User: An exposed tyrosine, with an arginine right beside it, marks one edge of a largely helical site on my target, a DUF4180 domain-containing protein from the Terrabacteria group.

The target is: MSDTLTTIQSVQFLVLTPDGEKLKNERDFLDLIGEAMSQGVEWIIVPVERLEDDFFQLKTGLAGHVIQKFVTYRLRLVVLGDISRHVAESRALKAFVYETNHGIQVWFLTALQELDGRLKLMYQRGLLS

My starting nanobody is: EVQLLESGGGEVQPGGSLRLSCAASGFTESSYYMSWYRQAPGKQREWVSVISPDGRTNYAESVKGRFTISRDNAKNTLYLQMSSLRAEDTAVYYCAKAERIPVGSSKQYWGQGTLVTVKP

Modelled complex:
Amino acid sequence: MSDTLTTIQSVQFLVLTPDGEKLKNERDFLDLIGEAMSQGVEWIIVPVERLEDDFFQLKTGLAGHVIQKFVTYRLRLVVLGDISRHVAESRALKAFVYETNHGIQVWFLTALQELDGRLKLMYQRGLLS
Amino acid sequence: EVQLLESGGGEVQPGGSLRLSCAASGFTESSYYMSWYRQAPGKQREWVSVISPDGRTNYAESVKGRFTISRDNAKNTLYLQMSSLRAEDTAVYYCAKAERIPVGSSKQYWGQGTLVTVKP
Repeated sequence: MSDTLTTIQSVQFLVLTPDGEKLKNERDFLDLIGEAMSQGVEWIIVPVERLEDDFFQLKTGLAGHVIQKFVTYRLRLVVLGDISRHVAESRALKAFVYETNHGIQVWFLTALQELDGRLKLMYQRGLLS
Repeated sequence: EVQLLESGGGEVQPGGSLRLSCAASGFTESSYYMSWYRQAPGKQREWVSVISPDGRTNYAESVKGRFTISRDNAKNTLYLQMSSLRAEDTAVYYCAKAERIPVGSSKQYWGQGTLVTVKP
């Protein structure tokens, strides 16, 4: 609704507004993937404000299932914002974020500057085209 | 030059089936994300289904399990198989072509639409 299409480093993103409805379950993410696909967009930015705390609680399985769906549909997810309070409470989440950030499907980033830097690196390595 | 022509709409009873077609010209449809949208009277156009260039599909929750998007590459044609139709499915159905990423801008090309009426 207030969500926008934005280009960063020649890559087009569907960017969710922070003040929209929360993405509560796997179904909400599948609808989001469908919307992005229908617009020919393969990258989605989800602000942390759009996520409930249980997304960051690994025992719920939600983050794992969502990542699996992004892998299945070959779309990429950027979770954008400060997740330090969640990471401080869970060594398992800290490890999960670290490992996930070493891949190319899902990134947990605090700022768009960080995203810009990662995209430049991917471009230099031929991974964006 | 890009043209999309929908067909296959009509009247049907609840629980019935229809198959919509979208004949594409001016481009190779299997190279693009192709989608179906619908617009009911007095409502905004809403997304129904999408198929990626490599054949992955997705559906709006309201149609999952009832609708199937597909392609016939030999005919350069997109299909929407609709089953278990309900009154709420009454709408003009449009196919759409999206530009491939990373083109830098989102642009969709639309057909003229085909009307599906599910009689109560």

How do they meet?

Reply: With each chain numbered sequentially, not by an antibody scheme, that target pair is Tyr73 and Arg74, and the binder's CDR2 lies against it. Binder Tyr33, Ser35, Tyr37, Trp47 and Val50 cover the target helix around Gly34, Met37 and Ser38, while CDR3 reaches the helix's end. Every structure and effect on binding here is computed by a predictive model, not measured.

User: Binder Arg56 in CDR2 rests against target Tyr73 and Arg74 and hydrogen-bonds to the Tyr73 backbone. Good or bad for binding: Arg56→Ala?

Reply: Bad, by prediction. The mutant has no reliable placement on the target. Alanine removes a positive charge near Arg74, but is probably too short to preserve the packing.

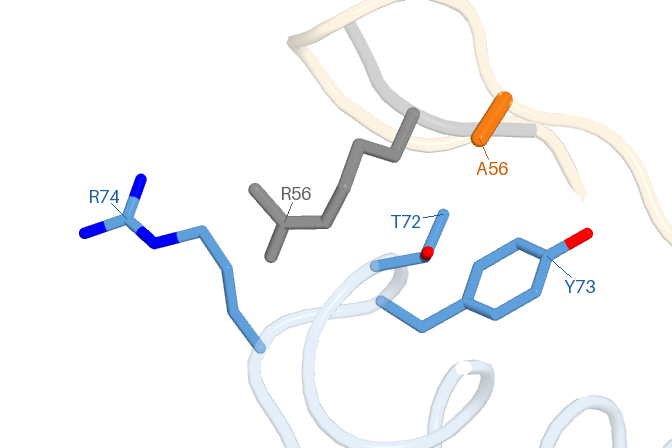
Arg56→Ala beside target Thr72, Tyr73 and Arg74, with the old side chain gray, the new one orange and target residues blue. Throughout, dashed lines are the polar contacts of just the one model drawn; only those that persist from model to model count as bonds in the text.

User: What would you expect from Arg56→Leu, at those same contacts?

Reply: Expect stronger binding, probably. This mutant becomes the parent, the design that further changes build on. Leucine still packs against Tyr73 and Arg74, without the hydrogen bond. Elsewhere, binder Ser35 loses contact with target Ser38, and binder Glu61 loses its salt bridge to target Arg27. The likely gain is keeping bulk while removing charge repulsion.

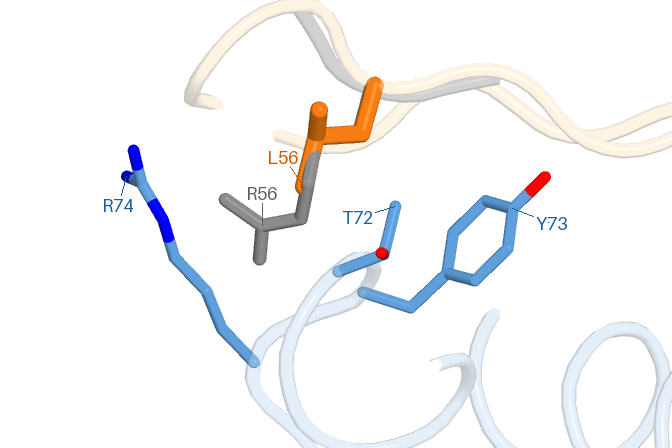
Arg56→Leu beside target Thr72, Tyr73 and Arg74.

User: Val50 in CDR2 sits on target Met37 and Ser38. In CDR3, Ile101 grazes target Gln12, and Ser106 contacts target Leu5. Are Val50→Tyr, Ile101→His and Ser106→Met together bad news?

Reply: Yes, predicted binding is far weaker, and no dependable pose emerges. Tyrosine may be too large to fit against the helix, but the three changes can't be judged separately.

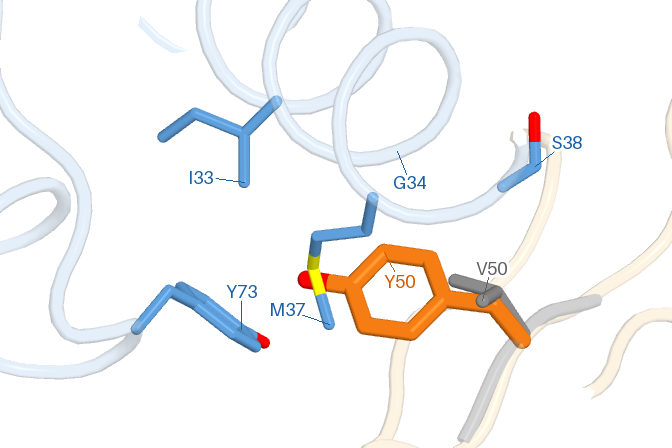
Val50→Tyr, overlaid on the parent's pose, with target Gly34, Met37, Ser38 and Tyr73.

User: Asn58 in CDR2 hydrogen-bonds to the backbone of target Leu30 and touches Gly34 and Tyr73. I'm deciding whether to order Asn58→Asp. Does it bind better or worse than the parent?

Reply: Far worse in the model, which cannot place it with confidence. Aspartate has asparagine's shape but lacks its hydrogen-bond donor, and its charge is probably costly against this mostly nonpolar patch.

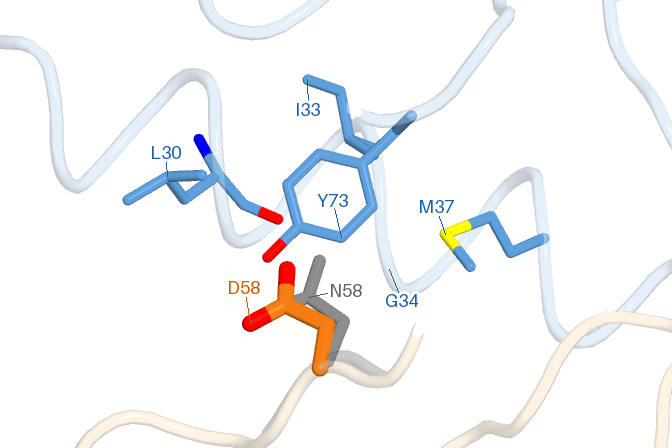
Asn58→Asp, overlaid on the parent's pose, with target Leu30, Gly34 and Tyr73.

User: At the same asparagine, is Asn58→Met good or bad?

Reply: Neither: predicted binding is about the same, so the parent stays. Methionine spreads across target Leu30, Ile33, Gly34, Met37 and Tyr73. Binder Ser35 regains target Ser38, but binder Thr57 loses its backbone hydrogen bond to Tyr73. Broader packing may simply offset the lost hydrogen bonds.

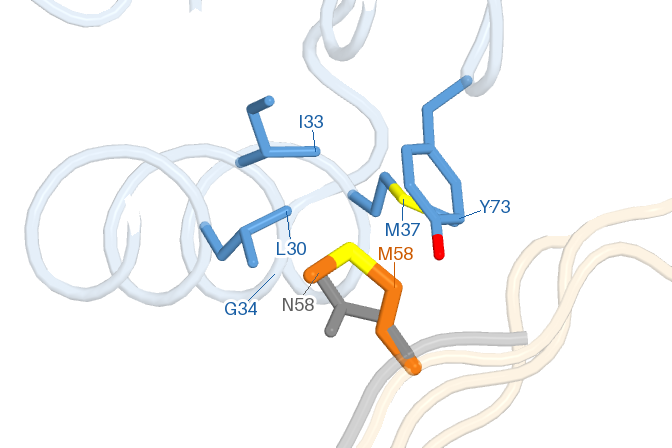
Asn58→Met among target Leu30, Ile33, Gly34, Met37 and Tyr73.

User: The parent's Leu56 lies on target Tyr73 and Arg74. What should I expect from Leu56→Asp?

Reply: Expect much weaker binding, with no trustworthy pose. A negative charge near Arg74 looks attractive, but aspartate, like alanine, is short. The pattern suggests that this position needs enough nonpolar surface to cover the target pair.

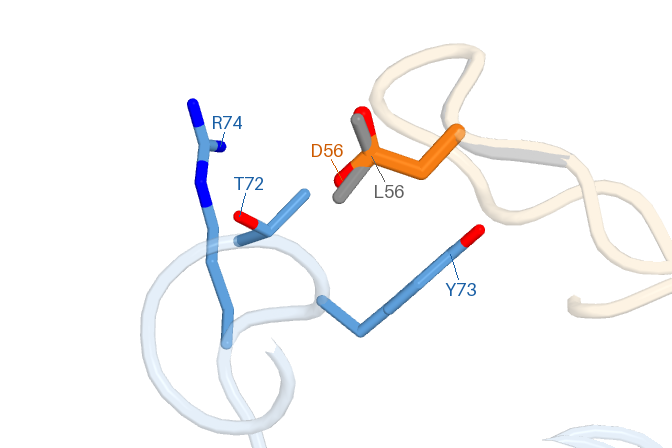
Leu56→Asp, overlaid on the parent's pose, with target Thr72, Tyr73 and Arg74.

User: Ala98 in CDR3 sits against target Gln39. Is Ala98→His bad news for binding?

Reply: Yes, the predicted loss is large. The mutant's placement is uncertain, but a plausible reason is that a ring cannot fit where a methyl group meets the helix's end.

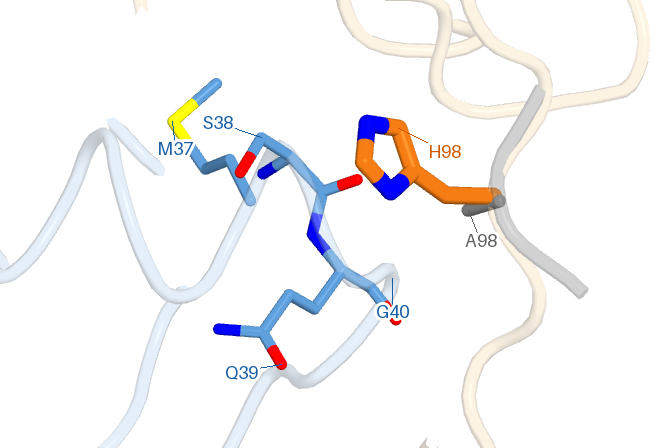
Ala98→His, overlaid on the parent's pose, with target Met37, Ser38, Gln39 and Gly40.

User: Val103 in CDR3 only brushes target Thr7. If I order Val103→Asp, does it bind better or worse?

Reply: Better; predicted binding improves, and this is the new parent. Aspartate also just brushes Thr7, but binder Ser35, Trp47 and Val50 gain contacts with target Ser38, Glu35 and Gly34, respectively. The binder may sit more snugly, though the aspartate's own contacts don't explain why.

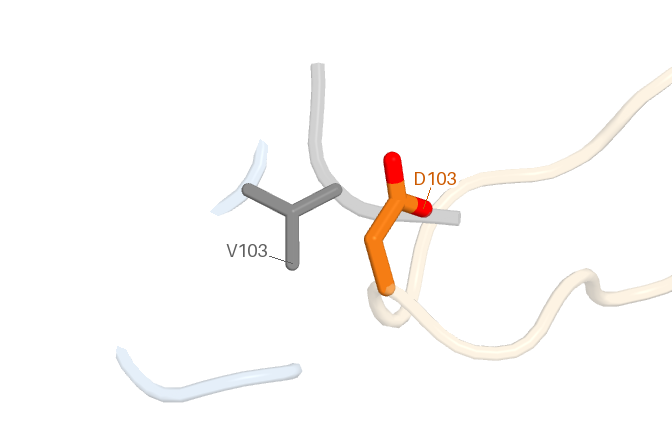
Val103→Asp, with the previous binder overlaid on the new pose and no target residue close enough to draw.

User: Back to binder Asn58, against target Leu30, Gly34 and Tyr73. Good or bad: Asn58→Thr?

Reply: Neither good nor bad in the prediction, so asparagine stays. Threonine keeps only the Tyr73 contact, while binder Ser106 picks up target Gly40. The hydrogen bond to Leu30 seems dispensable if some firm packing remains.

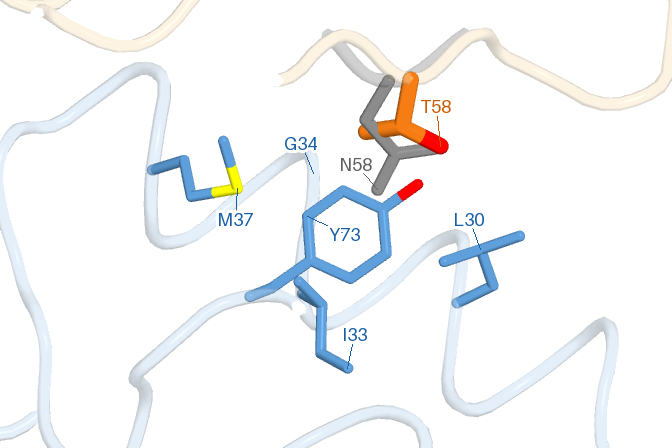
Asn58→Thr with target Leu30, Gly34 and Tyr73.

User: Asp54 in CDR2 forms a salt bridge with target Arg74. What would you expect from Asp54→Gln?

Reply: Expect roughly unchanged binding, and the parent stands. Glutamine hardly reaches Arg74, so the salt bridge appears to add little, perhaps because water competes for both charges.

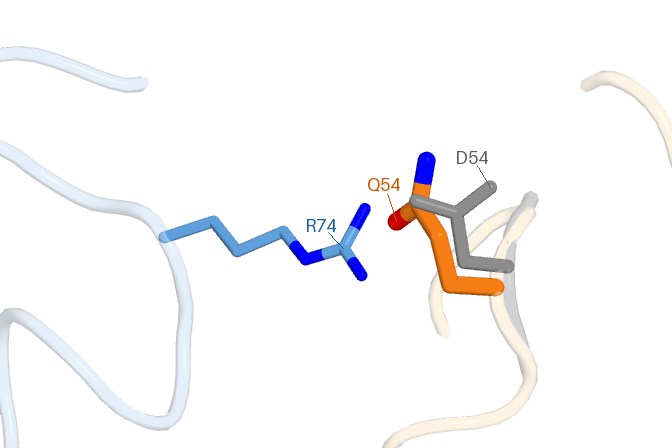
Asp54→Gln beside target Arg74.

User: Gln108 in CDR3 hydrogen-bonds to the backbone of target Ser38 and leans on Gln39. Is Gln108→Ser bad news?

Reply: Yes, modelled binding falls steeply. Serine makes no lasting contact, and the helix contacts recently gained by binder Ser35, Trp47 and Val50 disappear. Glutamine's reach probably anchors the helix's end and steadies the neighbouring interface.

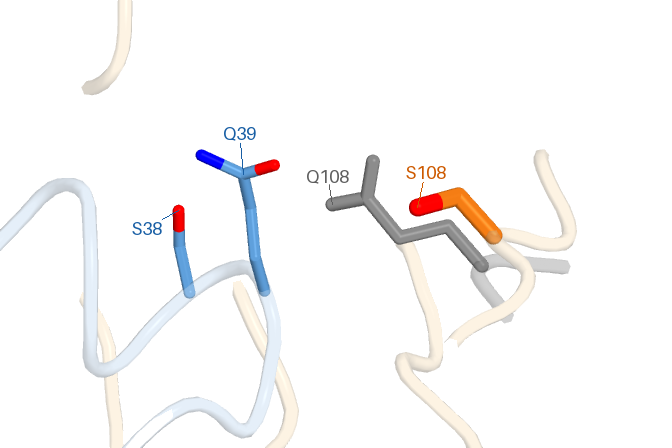
Gln108→Ser with target Ser38 and Gln39.

User: I'm considering Asn58→Ser, again replacing the contacts with target Leu30, Gly34 and Tyr73. Better or worse than the parent?

Reply: Worse; predicted binding drops. Serine only skims those residues. It seems to offer neither asparagine's hydrogen bond nor the packing of threonine or methionine.

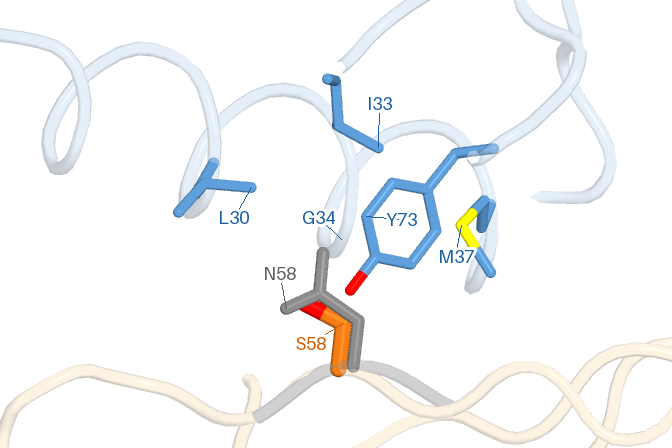
Asn58→Ser with target Leu30, Gly34 and Tyr73.

User: Now that the parent carries Asp103, is Asn58→Asp good or bad?

Reply: Still bad, though the predicted loss is less severe. This time there is a pose: aspartate touches target Gly34 and hydrogen-bonds to its backbone, leaving Leu30 and Tyr73. Binder Trp47 replaces Tyr37 in hydrogen-bonding to target Ser38. Again, a negative charge seems ill suited to this patch.

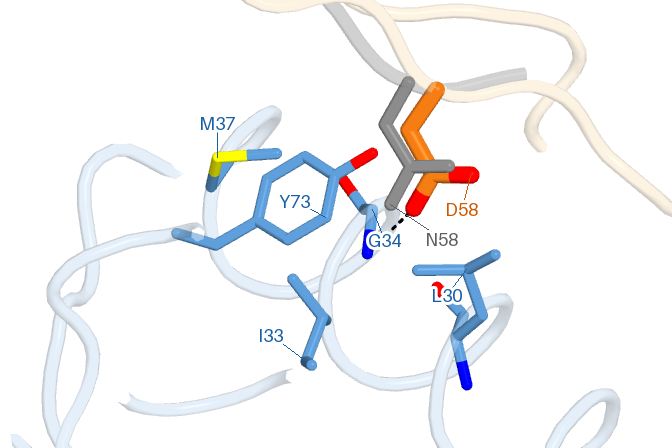
Asn58→Asp with target Leu30, Gly34 and Tyr73.

User: Arg100 in CDR3 makes only glancing contact with Ser129, at the target's C-terminus. What would you expect from Arg100→Lys?

Reply: Expect stronger binding, probably, and the change joins the parent. Lysine forms a salt bridge with target Glu42, in the loop after the helix. Since the charge is unchanged, its slimmer, more flexible tip may reach that partner more easily.

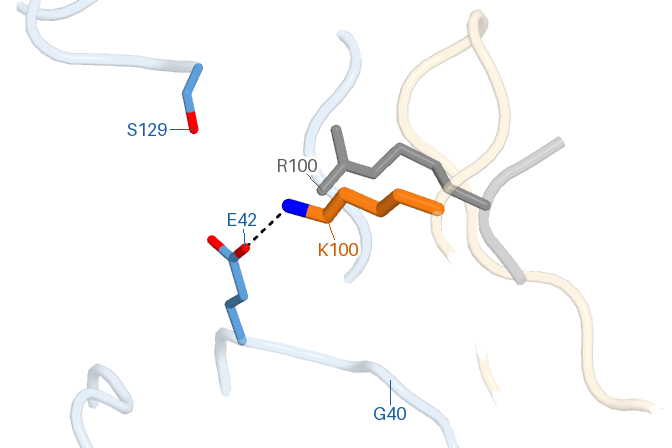
Arg100→Lys with target Gly40, Glu42 and Ser129.

User: In CDR1, Glu29 has no stable target contact and Ser35 touches target Ser38. In CDR2, Thr57 hydrogen-bonds through its backbone to target Tyr73. Are Glu29→Val, Ser35→Thr and Thr57→Ile together bad news?

Reply: No, the prediction is good news, and all three are carried forward. Val29 remains free of steady contact, Thr35 still meets Ser38, and Ile57 keeps the backbone bond. Binder Trp47 gains packing against Ser38 as binder Tyr37 loses it, and binder Gln108 stops leaning on target Gln39. Threonine's extra methyl might improve the fit, but no single change can take the credit.

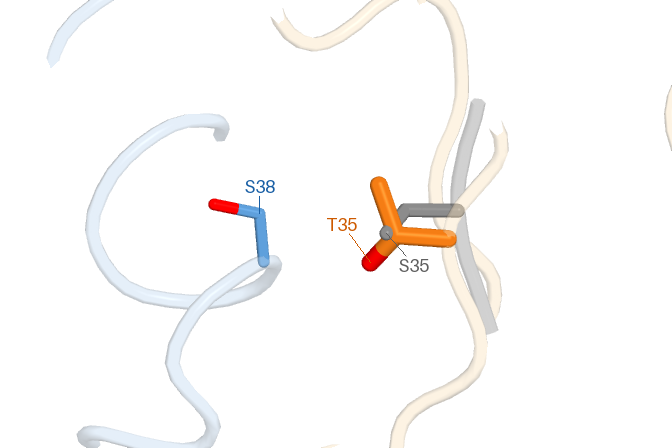
Ser35→Thr beside target Ser38.

User: Pro102 in CDR3 has no persistent target contact. Would a Pro102→Asn mutant bind better or worse?

Reply: Neither; it is predicted to be about the same, so proline stays. Asparagine makes no steady contact either, which likely explains the indifference.

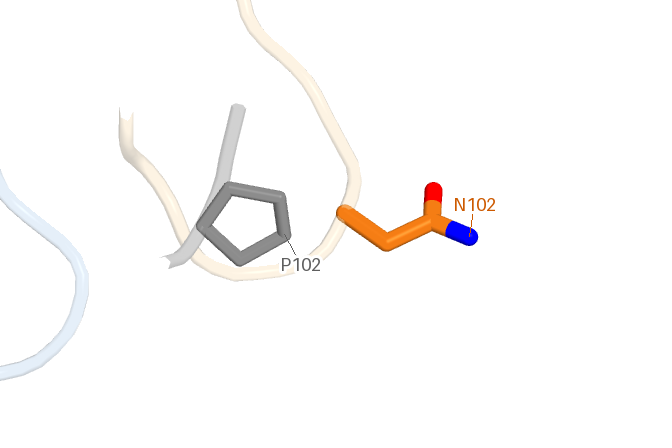
Pro102→Asn, with the parent overlaid on the new pose and no target residue close enough to draw.

User: Which design ranks highest overall?

Reply: The one carrying Glu29→Val, Ser35→Thr, Arg56→Leu, Thr57→Ile, Arg100→Lys and Val103→Asp. Its predicted binding is far better than the starting nanobody's, and its interface is modelled with confidence.

Its sequence is: EVQLLESGGGEVQPGGSLRLSCAASGFTVSSYYMTWYRQAPGKQREWVSVISPDGLINYAESVKGRFTISRDNAKNTLYLQMSSLRAEDTAVYYCAKAEKIPDGSSKQYWGQGTLVTVKP

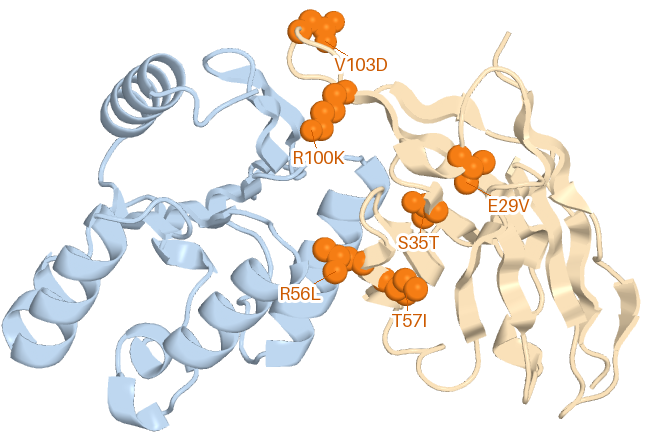
The whole final complex, with the target pale blue, the binder pale orange and side chains that differ from the start as orange spheres.

User: So what does this target want from a binder?

Reply: The predictions favor a close fit along the helix, held at either side. Against target Tyr73 and Arg74, binder position 56 does best with a sizeable nonpolar side chain such as leucine, while the salt bridge from position 54 appears optional. Position 58 needs to hydrogen-bond to target Leu30 or pack firmly, and accepts asparagine, methionine or threonine.

At the helix's end, they favor glutamine at binder position 108, long enough to reach the backbone of target Ser38, and lysine at 100 to pair with target Glu42. Between these, binder Tyr33, Thr35, Tyr37, Trp47 and Val50 cover the helix, with a small alanine at 98.

They argue against alanine or aspartate at 56, aspartate or serine at 58, histidine at 98 and shortening 108 to serine. Bulk at 50 is also suspect, though that evidence comes only from a combined mutant.